The starting design was a 234-residue antibody Fv that sat against a GIY-YIG nuclease family protein from Alphaproteobacteria, mainly through its light chain.

Target sequence: MNKDDRKAAITAYKERKPKAAIYAIRCTAADALWVGPTLNPDSVQNRIWFTLRFGNHPNRDLQQAWTAHGADAFAIETLELFEPDADRYLRDNQLKDRAAHWRSKLDARPV

Starting design: VH: QVQLVQSGAEVKKPGASVKVSCKASGYTSTDYAIHWVRQAPGQGLEWMGYITPDKGKTKYAQNFQDRVTMTRDTSISTAYMELSRLRSDDTAVYYCARGIDDGDYTFFFAYWGQGTTVTVSS VL: DIVMSQSPSSLSASVGDRVTITCKSSQSILDSILMEYRLAWYQQKPGKSPKLLIYWTVDRASGVPDRFSGSGSGTDFTLTISSLQPEDFATYYCQQDLKGTTFGQGTKLEIK

The two are predicted to dock like this:
């Protein structure tokens, strides 16, 4: 690793910040789309899929579609990555507002 | 490395006060609240409250509302918990704690001080 | 306050056993923005500070072995150790953080 590569790696490490995302879950068999926010974009799929496999997801609509069509009918994608606001109140509003924007844009259901 | 280092053990008489310190290092201390959790001998964990170092905003558990004061000195990255009108059932280990790296969205405590034993006896 | 009730209060097991510990909340601990349950699990050994094991019901904290897993929904939550190791004998606590924060009373896991 040359000096420029090492300096870039150190800078990237120091500049890493928490990430938030708006994601979409699609069930192709039901022609359905759900949109929600997350503060853990790298783990959100694993957490949701795990809950759906157990049959205990709090969104009954989503859980019923999963039970009816199975995991192979489902996919998840990231609609937007963004830096969450440092202030908790502003961050809560940011999560809600951005998720609502995408739901309106895509005519999607809430997660 | 995130580290929380607490002041040493205290022995107090009933009716006295105790002030425990918690010095934070390894992160920007004004970005995260410091929580206080105590544990009486052979008992479970009891949350006492938090202070935000940046604004000094506090929230206390109802059981401690009239006896606890949490303060901080941002110049030395140190939070304090003072418990007044001590009684024998305040004998416990007192911990400071900080949440995971989520910008204080949660109270899931990834980082703990070593604990401060406070003994209240006549 | 949301009461967190653990069971059993103590448990004896052998190395290699599969162990489950349960935690029940007195009301829902669902985060209505994220649609995820605000539940964590801690391990504590005598004379030591608690160690975060699991948060957001299912996420393992850094450095926690994959034999530890969490599950649950609604008000019923479980910590599972798939193959018990000698270093796992400790007391385990669940925690909610939806309304303030409260801990379960603890489950002591002892060697048989």

All structures and binding changes described here were predicted by computation, and none was measured. Residues are numbered sequentially along each chain; H: and L: mark the binder's heavy and light chains, and target residues carry no prefix.

CDR-L1 supplied a run of hydrophobic side chains. L:Ile33 lay against Asp92, Leu95 and Lys96, L:Leu34 against the stretch from Pro37 to Leu39, and L:Met35 against Pro58 and Val111. L:Glu36 and, from CDR-L2, L:Asp59 both formed salt bridges with Arg47. In CDR-H3, H:Tyr105 rested on Leu39 and Arg91. Each candidate was compared with the baseline, meaning the best design up to that point.

The first candidate was L:Ile33Leu + L:Met35Gln, and its predicted affinity was classed as compromised. Leucine moves the branch point of the side chain that had fitted the helix around Leu95, while glutamine brings a polar amide to the nonpolar Pro58 and Val111. Either could have disturbed the packing, but the candidate could not be placed reliably on the target, so its contacts were unknown.

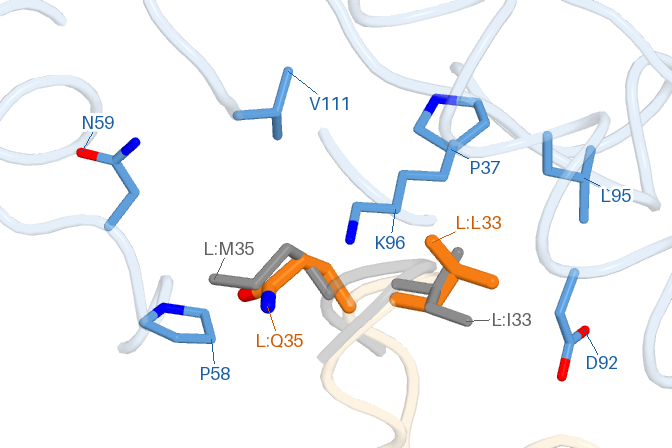
L:Ile33Leu + L:Met35Gln, with old side chains in gray, new ones in orange, and target residues Pro37, Pro58, Asn59, Asp92, Leu95, Lys96 and Val111 in blue. The close-ups each come from a single predicted structure, whose polar contacts are dashed; the description keeps to bonds found in a majority of the models.

With L:Glu36Lys, computed affinity was greatly diminished versus the baseline. The glutamate had lain along Arg47 and paired with its positive charge. No dependable pose emerged for the lysine variant, but the likely explanation was that reversing the charge turned an attraction into a repulsion.

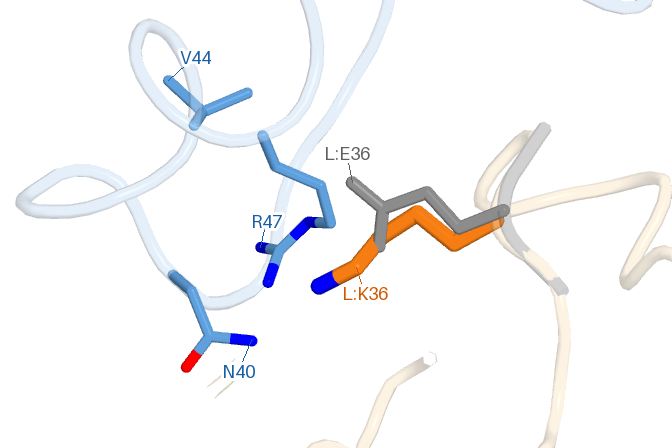
L:Glu36Lys laid onto the earlier design's pose, beside target Asn40, Val44 and Arg47.

As a variant of the baseline, L:Leu34Met + L:Asp59Tyr was predicted to be a far weaker binder. A longer, more flexible side chain replaced the leucine at Pro37, Thr38 and Leu39, and a bulky neutral ring replaced one of the acids paired with Arg47. The resulting pose was uncertain, and the loss could not be assigned to either substitution alone.

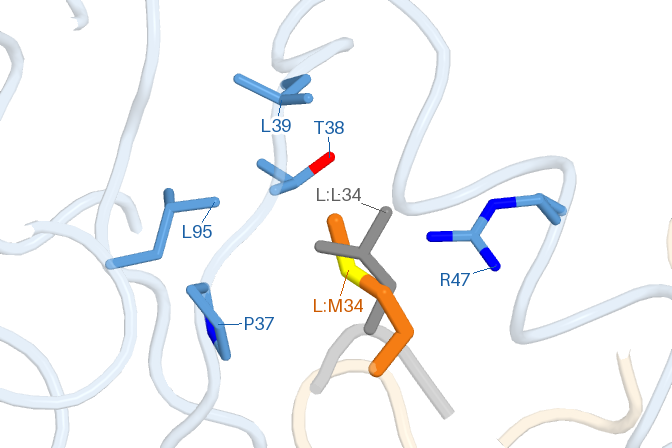
L:Leu34Met with target Pro37, Thr38, Leu39, Arg47 and Leu95.

Judged against the baseline, H:Phe107Asp conferred improved binding in the model. The phenylalanine had made no consistent contact, whereas the aspartate formed a salt bridge with Arg88, a plausible source of the gain. Nearby, H:Asp104 acquired a backbone hydrogen bond with Arg88 and H:Tyr105 a hydrogen bond to Asp92, although light-chain contacts with Thr38, Phe50 and Asn56 were lost. This candidate became the baseline.

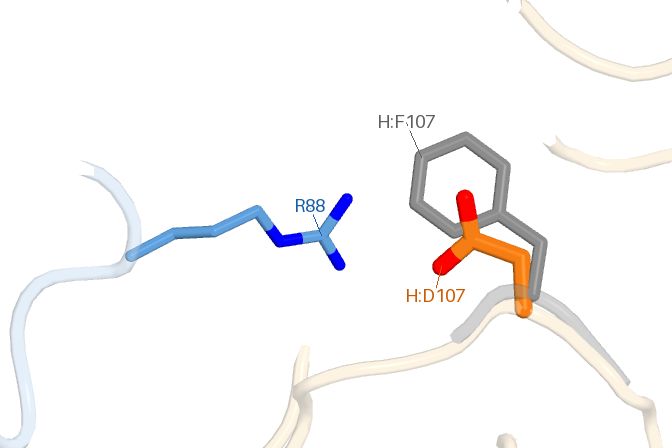
H:Phe107Asp and target Arg88, with the old binder laid onto the new pose.

Swapping in H:Tyr27Ile left predicted binding about equally good. The CDR-H1 tyrosine had only grazed Tyr13, and the isoleucine settled against Lys14 instead. Exchanging one peripheral contact for another apparently mattered little, and the tyrosine was kept.

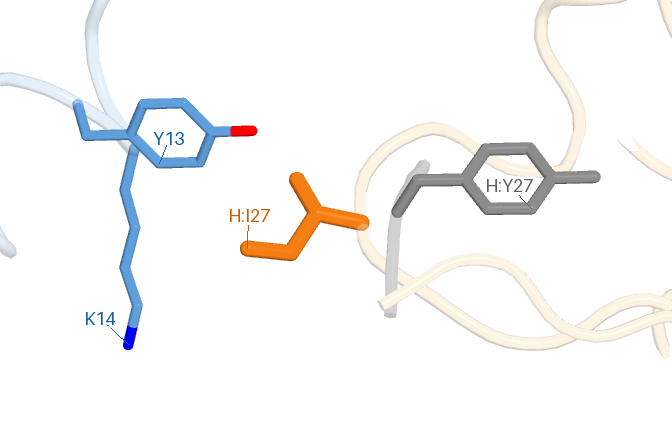
H:Tyr27Ile with target Tyr13 and Lys14.

The binder with H:Asp107Ser + L:Met35Leu was expected to bind far less tightly than the baseline. The uncharged serine gave up the salt bridge to Arg88. Leucine, shorter and more branched than methionine, still reached Val111 but no longer Pro58, and L:Ser71 lost contact with Phe54. Both substitutions thus removed an interaction, so neither could be singled out, and neither was retained.

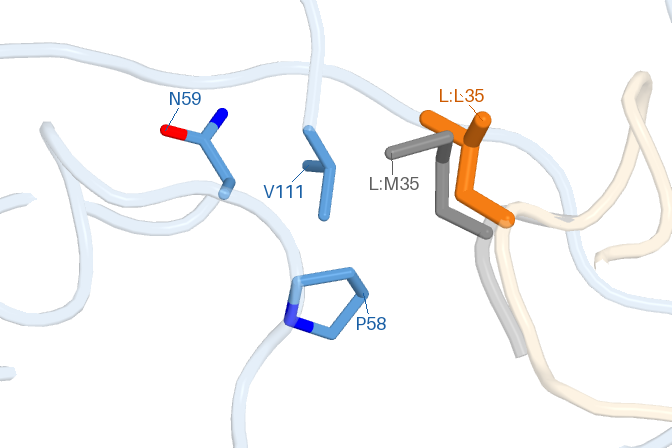
L:Met35Leu with target Pro58, Asn59 and Val111.

For H:Tyr27Leu, predicted affinity was essentially unaltered. Leucine packed against Ile10 and Tyr13, where tyrosine had merely brushed the latter. Two aliphatic replacements had now added contact here without benefit, showing that more contact in a structure need not mean a better design. The baseline stood.

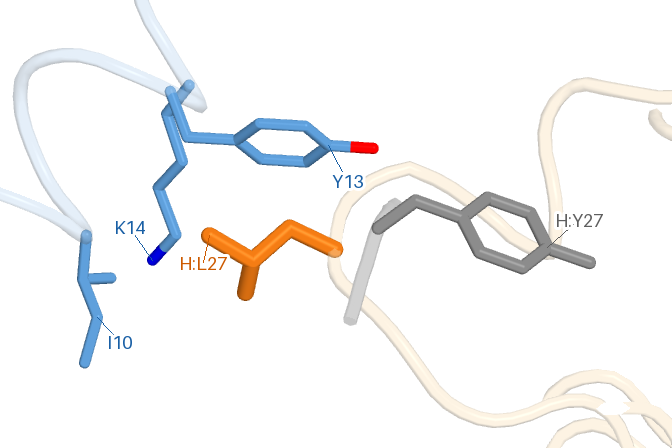
H:Tyr27Leu with target Ile10, Tyr13 and Lys14.

With L:Met35Gln alone, modelled affinity was diminished versus the baseline. Glutamine is about as long as methionine, yet it made only glancing contact with Pro58 and Val111. This isolated one substitution from the first candidate and suggested that the patch needed a nonpolar side chain as well as sufficient reach. Methionine stayed.

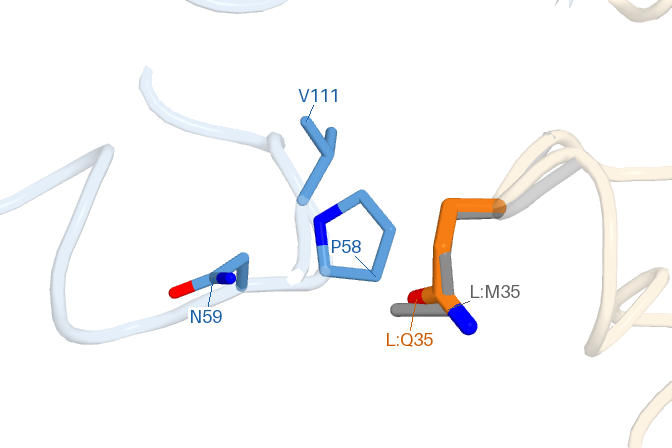
L:Met35Gln with target Pro58, Asn59 and Val111.

As a variant of the baseline, H:Asp102Leu was a stronger predicted binder. The aspartate had skimmed Pro18, Asn40 and Arg91; the leucine packed against the nonpolar ring of Pro18 and made a backbone hydrogen bond with Arg91. The pose also shifted, creating salt bridges from H:Lys57 to Asp87 and from H:Asp101 to Arg91. In exchange, H:Gly103 and H:Asp104 lost backbone hydrogen bonds, H:Asp104 approached the like-charged Asp87, and H:Asp107 parted from Arg88. The gain therefore probably reflected the whole rearrangement as well as the leucine's own packing. The substitution was carried forward.

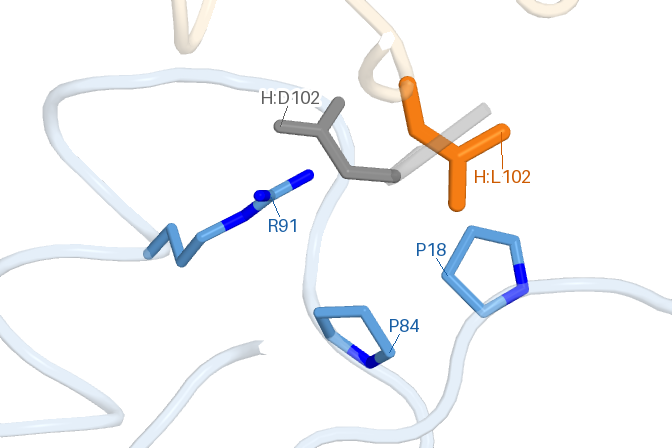
H:Asp102Leu with target Pro18, Pro84 and Arg91, the old binder laid onto the new pose.

Judged against this new baseline, H:Asp31Asn conferred diminished binding in the model. The aspartate had formed a salt bridge with Lys17, which the asparagine scarcely reached. Because the two side chains are nearly the same size, the missing charge was the likeliest cause. Other contacts changed too: the bridge from H:Asp101 to Arg91 broke, and H:Tyr105 left Leu39 and Arg88 for Pro84. The aspartate was retained.

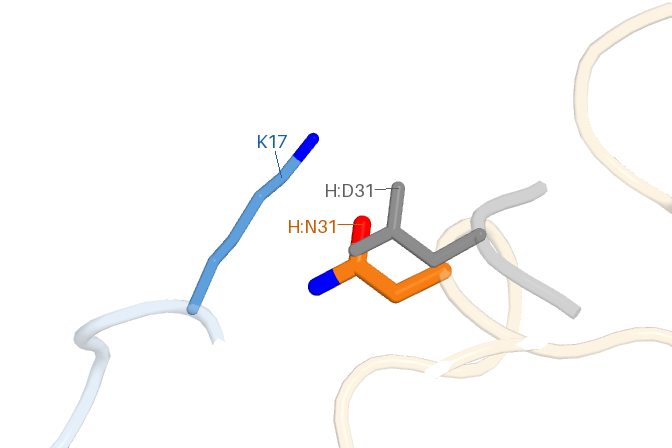
H:Asp31Asn with target Lys17.

Swapping in H:Asp107Phe + L:Glu36Asp gave a stronger predicted binder. H:Asp107 had lacked a steady partner since the pose shifted, so restoring the original phenylalanine, which lightly touched Arg88, sacrificed no salt bridge. L:Asp36, one methylene shorter than glutamate, kept both the packing and the ion pair with Arg47. L:Trp56 gained a backbone hydrogen bond with that arginine, while hydrogen bonds from H:Tyr105 to Asp92 and from L:Ser73 to Asn56 disappeared. These contacts did not establish which substitution helped, and both entered the baseline.

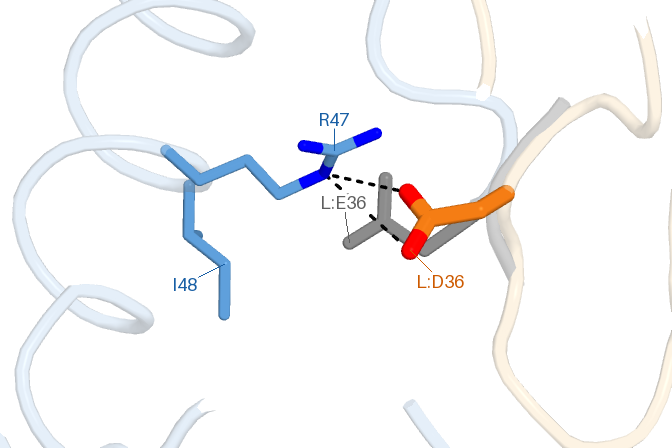
L:Glu36Asp with target Arg47 and Ile48.

The binder with H:Tyr105Ser + L:Leu34Gly was expected to bind far more weakly than the baseline. The tyrosine had covered Leu39, Arg88 and Arg91, and the leucine Pro37 and Leu39. No trustworthy pose was obtained, but trimming both side chains presumably removed the packing through which the two chains converged on Leu39. The candidate was set aside.

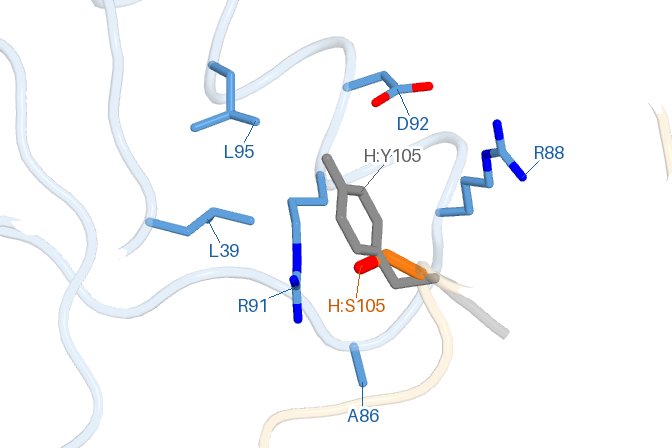
H:Tyr105Ser laid onto the earlier design's pose, among target Leu39, Ala86, Arg88, Arg91, Asp92 and Leu95.

For H:Ser29Lys + H:Tyr105Leu, predicted affinity was severely compromised. The serine had hydrogen-bonded to Asp5, whereas the lysine put a positive charge near Lys17. Leucine preserved the tyrosine's contacts with Leu39 and Arg91 but not Arg88. The pose shifted, breaking the salt bridge from H:Asp101 to Arg91 and the hydrogen bond between L:Trp56 and Arg47. Repulsion and loss of the aromatic ring could each have contributed, and the baseline was unchanged.

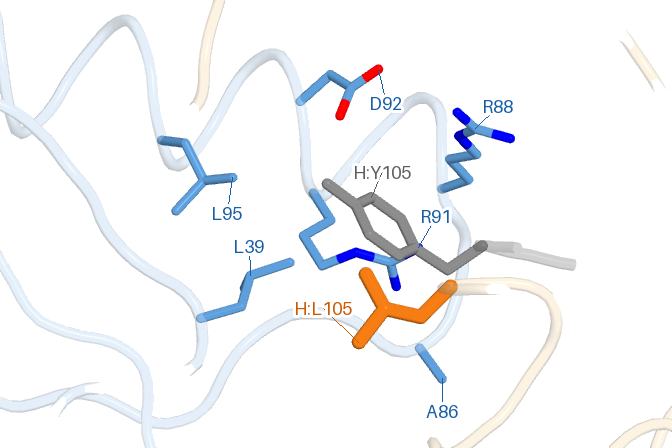
H:Tyr105Leu with target Leu39, Ala86, Arg88, Arg91, Asp92 and Leu95.

With H:Thr28Ile, computed affinity was retained at about the baseline level. The threonine had hydrogen-bonded to the backbone of Ala9; isoleucine, similarly branched but without a hydroxyl, lay against Ala8 and Ala9. The new packing seemed to offset the lost bond, and the threonine remained.

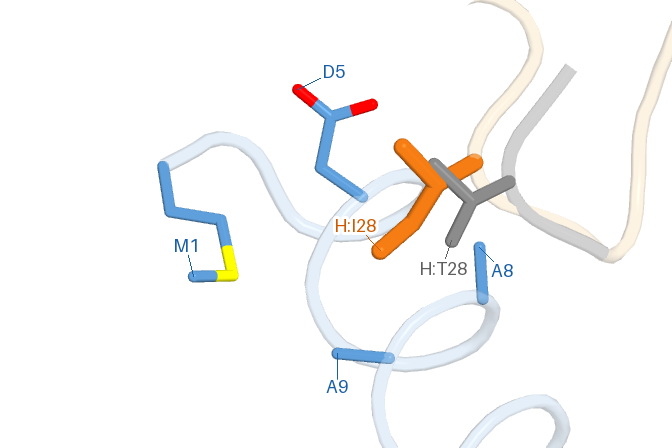
H:Thr28Ile with target Met1, Asp5, Ala8 and Ala9.

The best design overall was the baseline established by H:Asp107Phe + L:Glu36Asp. Because H:Phe107 had been restored, it differed from the start only by H:Asp102Leu + L:Glu36Asp. Its predicted binding was far better than that of the starting design, and its interface was modelled with confidence.

Final design: VH: QVQLVQSGAEVKKPGASVKVSCKASGYTSTDYAIHWVRQAPGQGLEWMGYITPDKGKTKYAQNFQDRVTMTRDTSISTAYMELSRLRSDDTAVYYCARGIDLGDYTFFFAYWGQGTTVTVSS VL: DIVMSQSPSSLSASVGDRVTITCKSSQSILDSILMDYRLAWYQQKPGKSPKLLIYWTVDRASGVPDRFSGSGSGTDFTLTISSLQPEDFATYYCQQDLKGTTFGQGTKLEIK

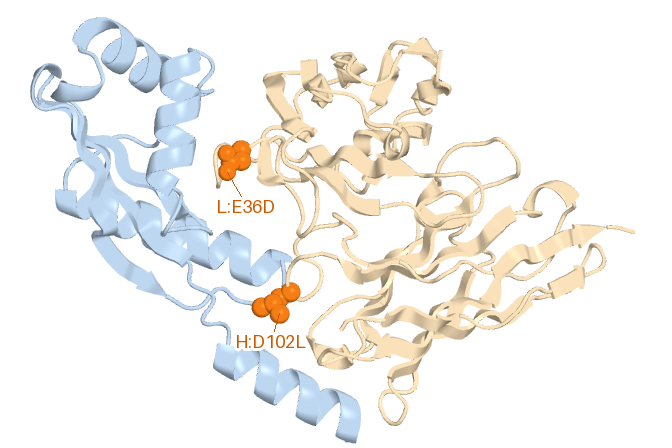
The whole final complex, with the target in pale blue, the binder in pale orange and the side chains that differ from the start as orange spheres.

The predictions favored a binder built around hydrophobic packing: L:Ile33 on the helix around Leu95, L:Leu34 on Pro37 and Leu39, the long, nonpolar L:Met35 on Pro58 and Val111, and the aromatic H:Tyr105 across Leu39, Arg88 and Arg91. Of these, only L:Met35 was replaced on its own, so the case for the others rested on paired substitutions. Leucine was also preferred to aspartate at H:102, although its packing partner was Pro18 in one model and Ala86 in the final one.

Around this packing, the predictions favored acids facing the target's basic residues: L:Asp36 and L:Asp59 at Arg47, H:Asp101 at Arg91, and H:Asp31, although its bridge to Lys17 was not among the final contacts. An acid at H:107 appeared useful only while the pose let it reach Arg88, and H:27 and H:28 accepted aliphatic replacements without gain. The changes they disfavored were placing a positive charge beside Arg47 or Lys17, neutralizing a paired acid, and making the central packing side chains smaller or more polar.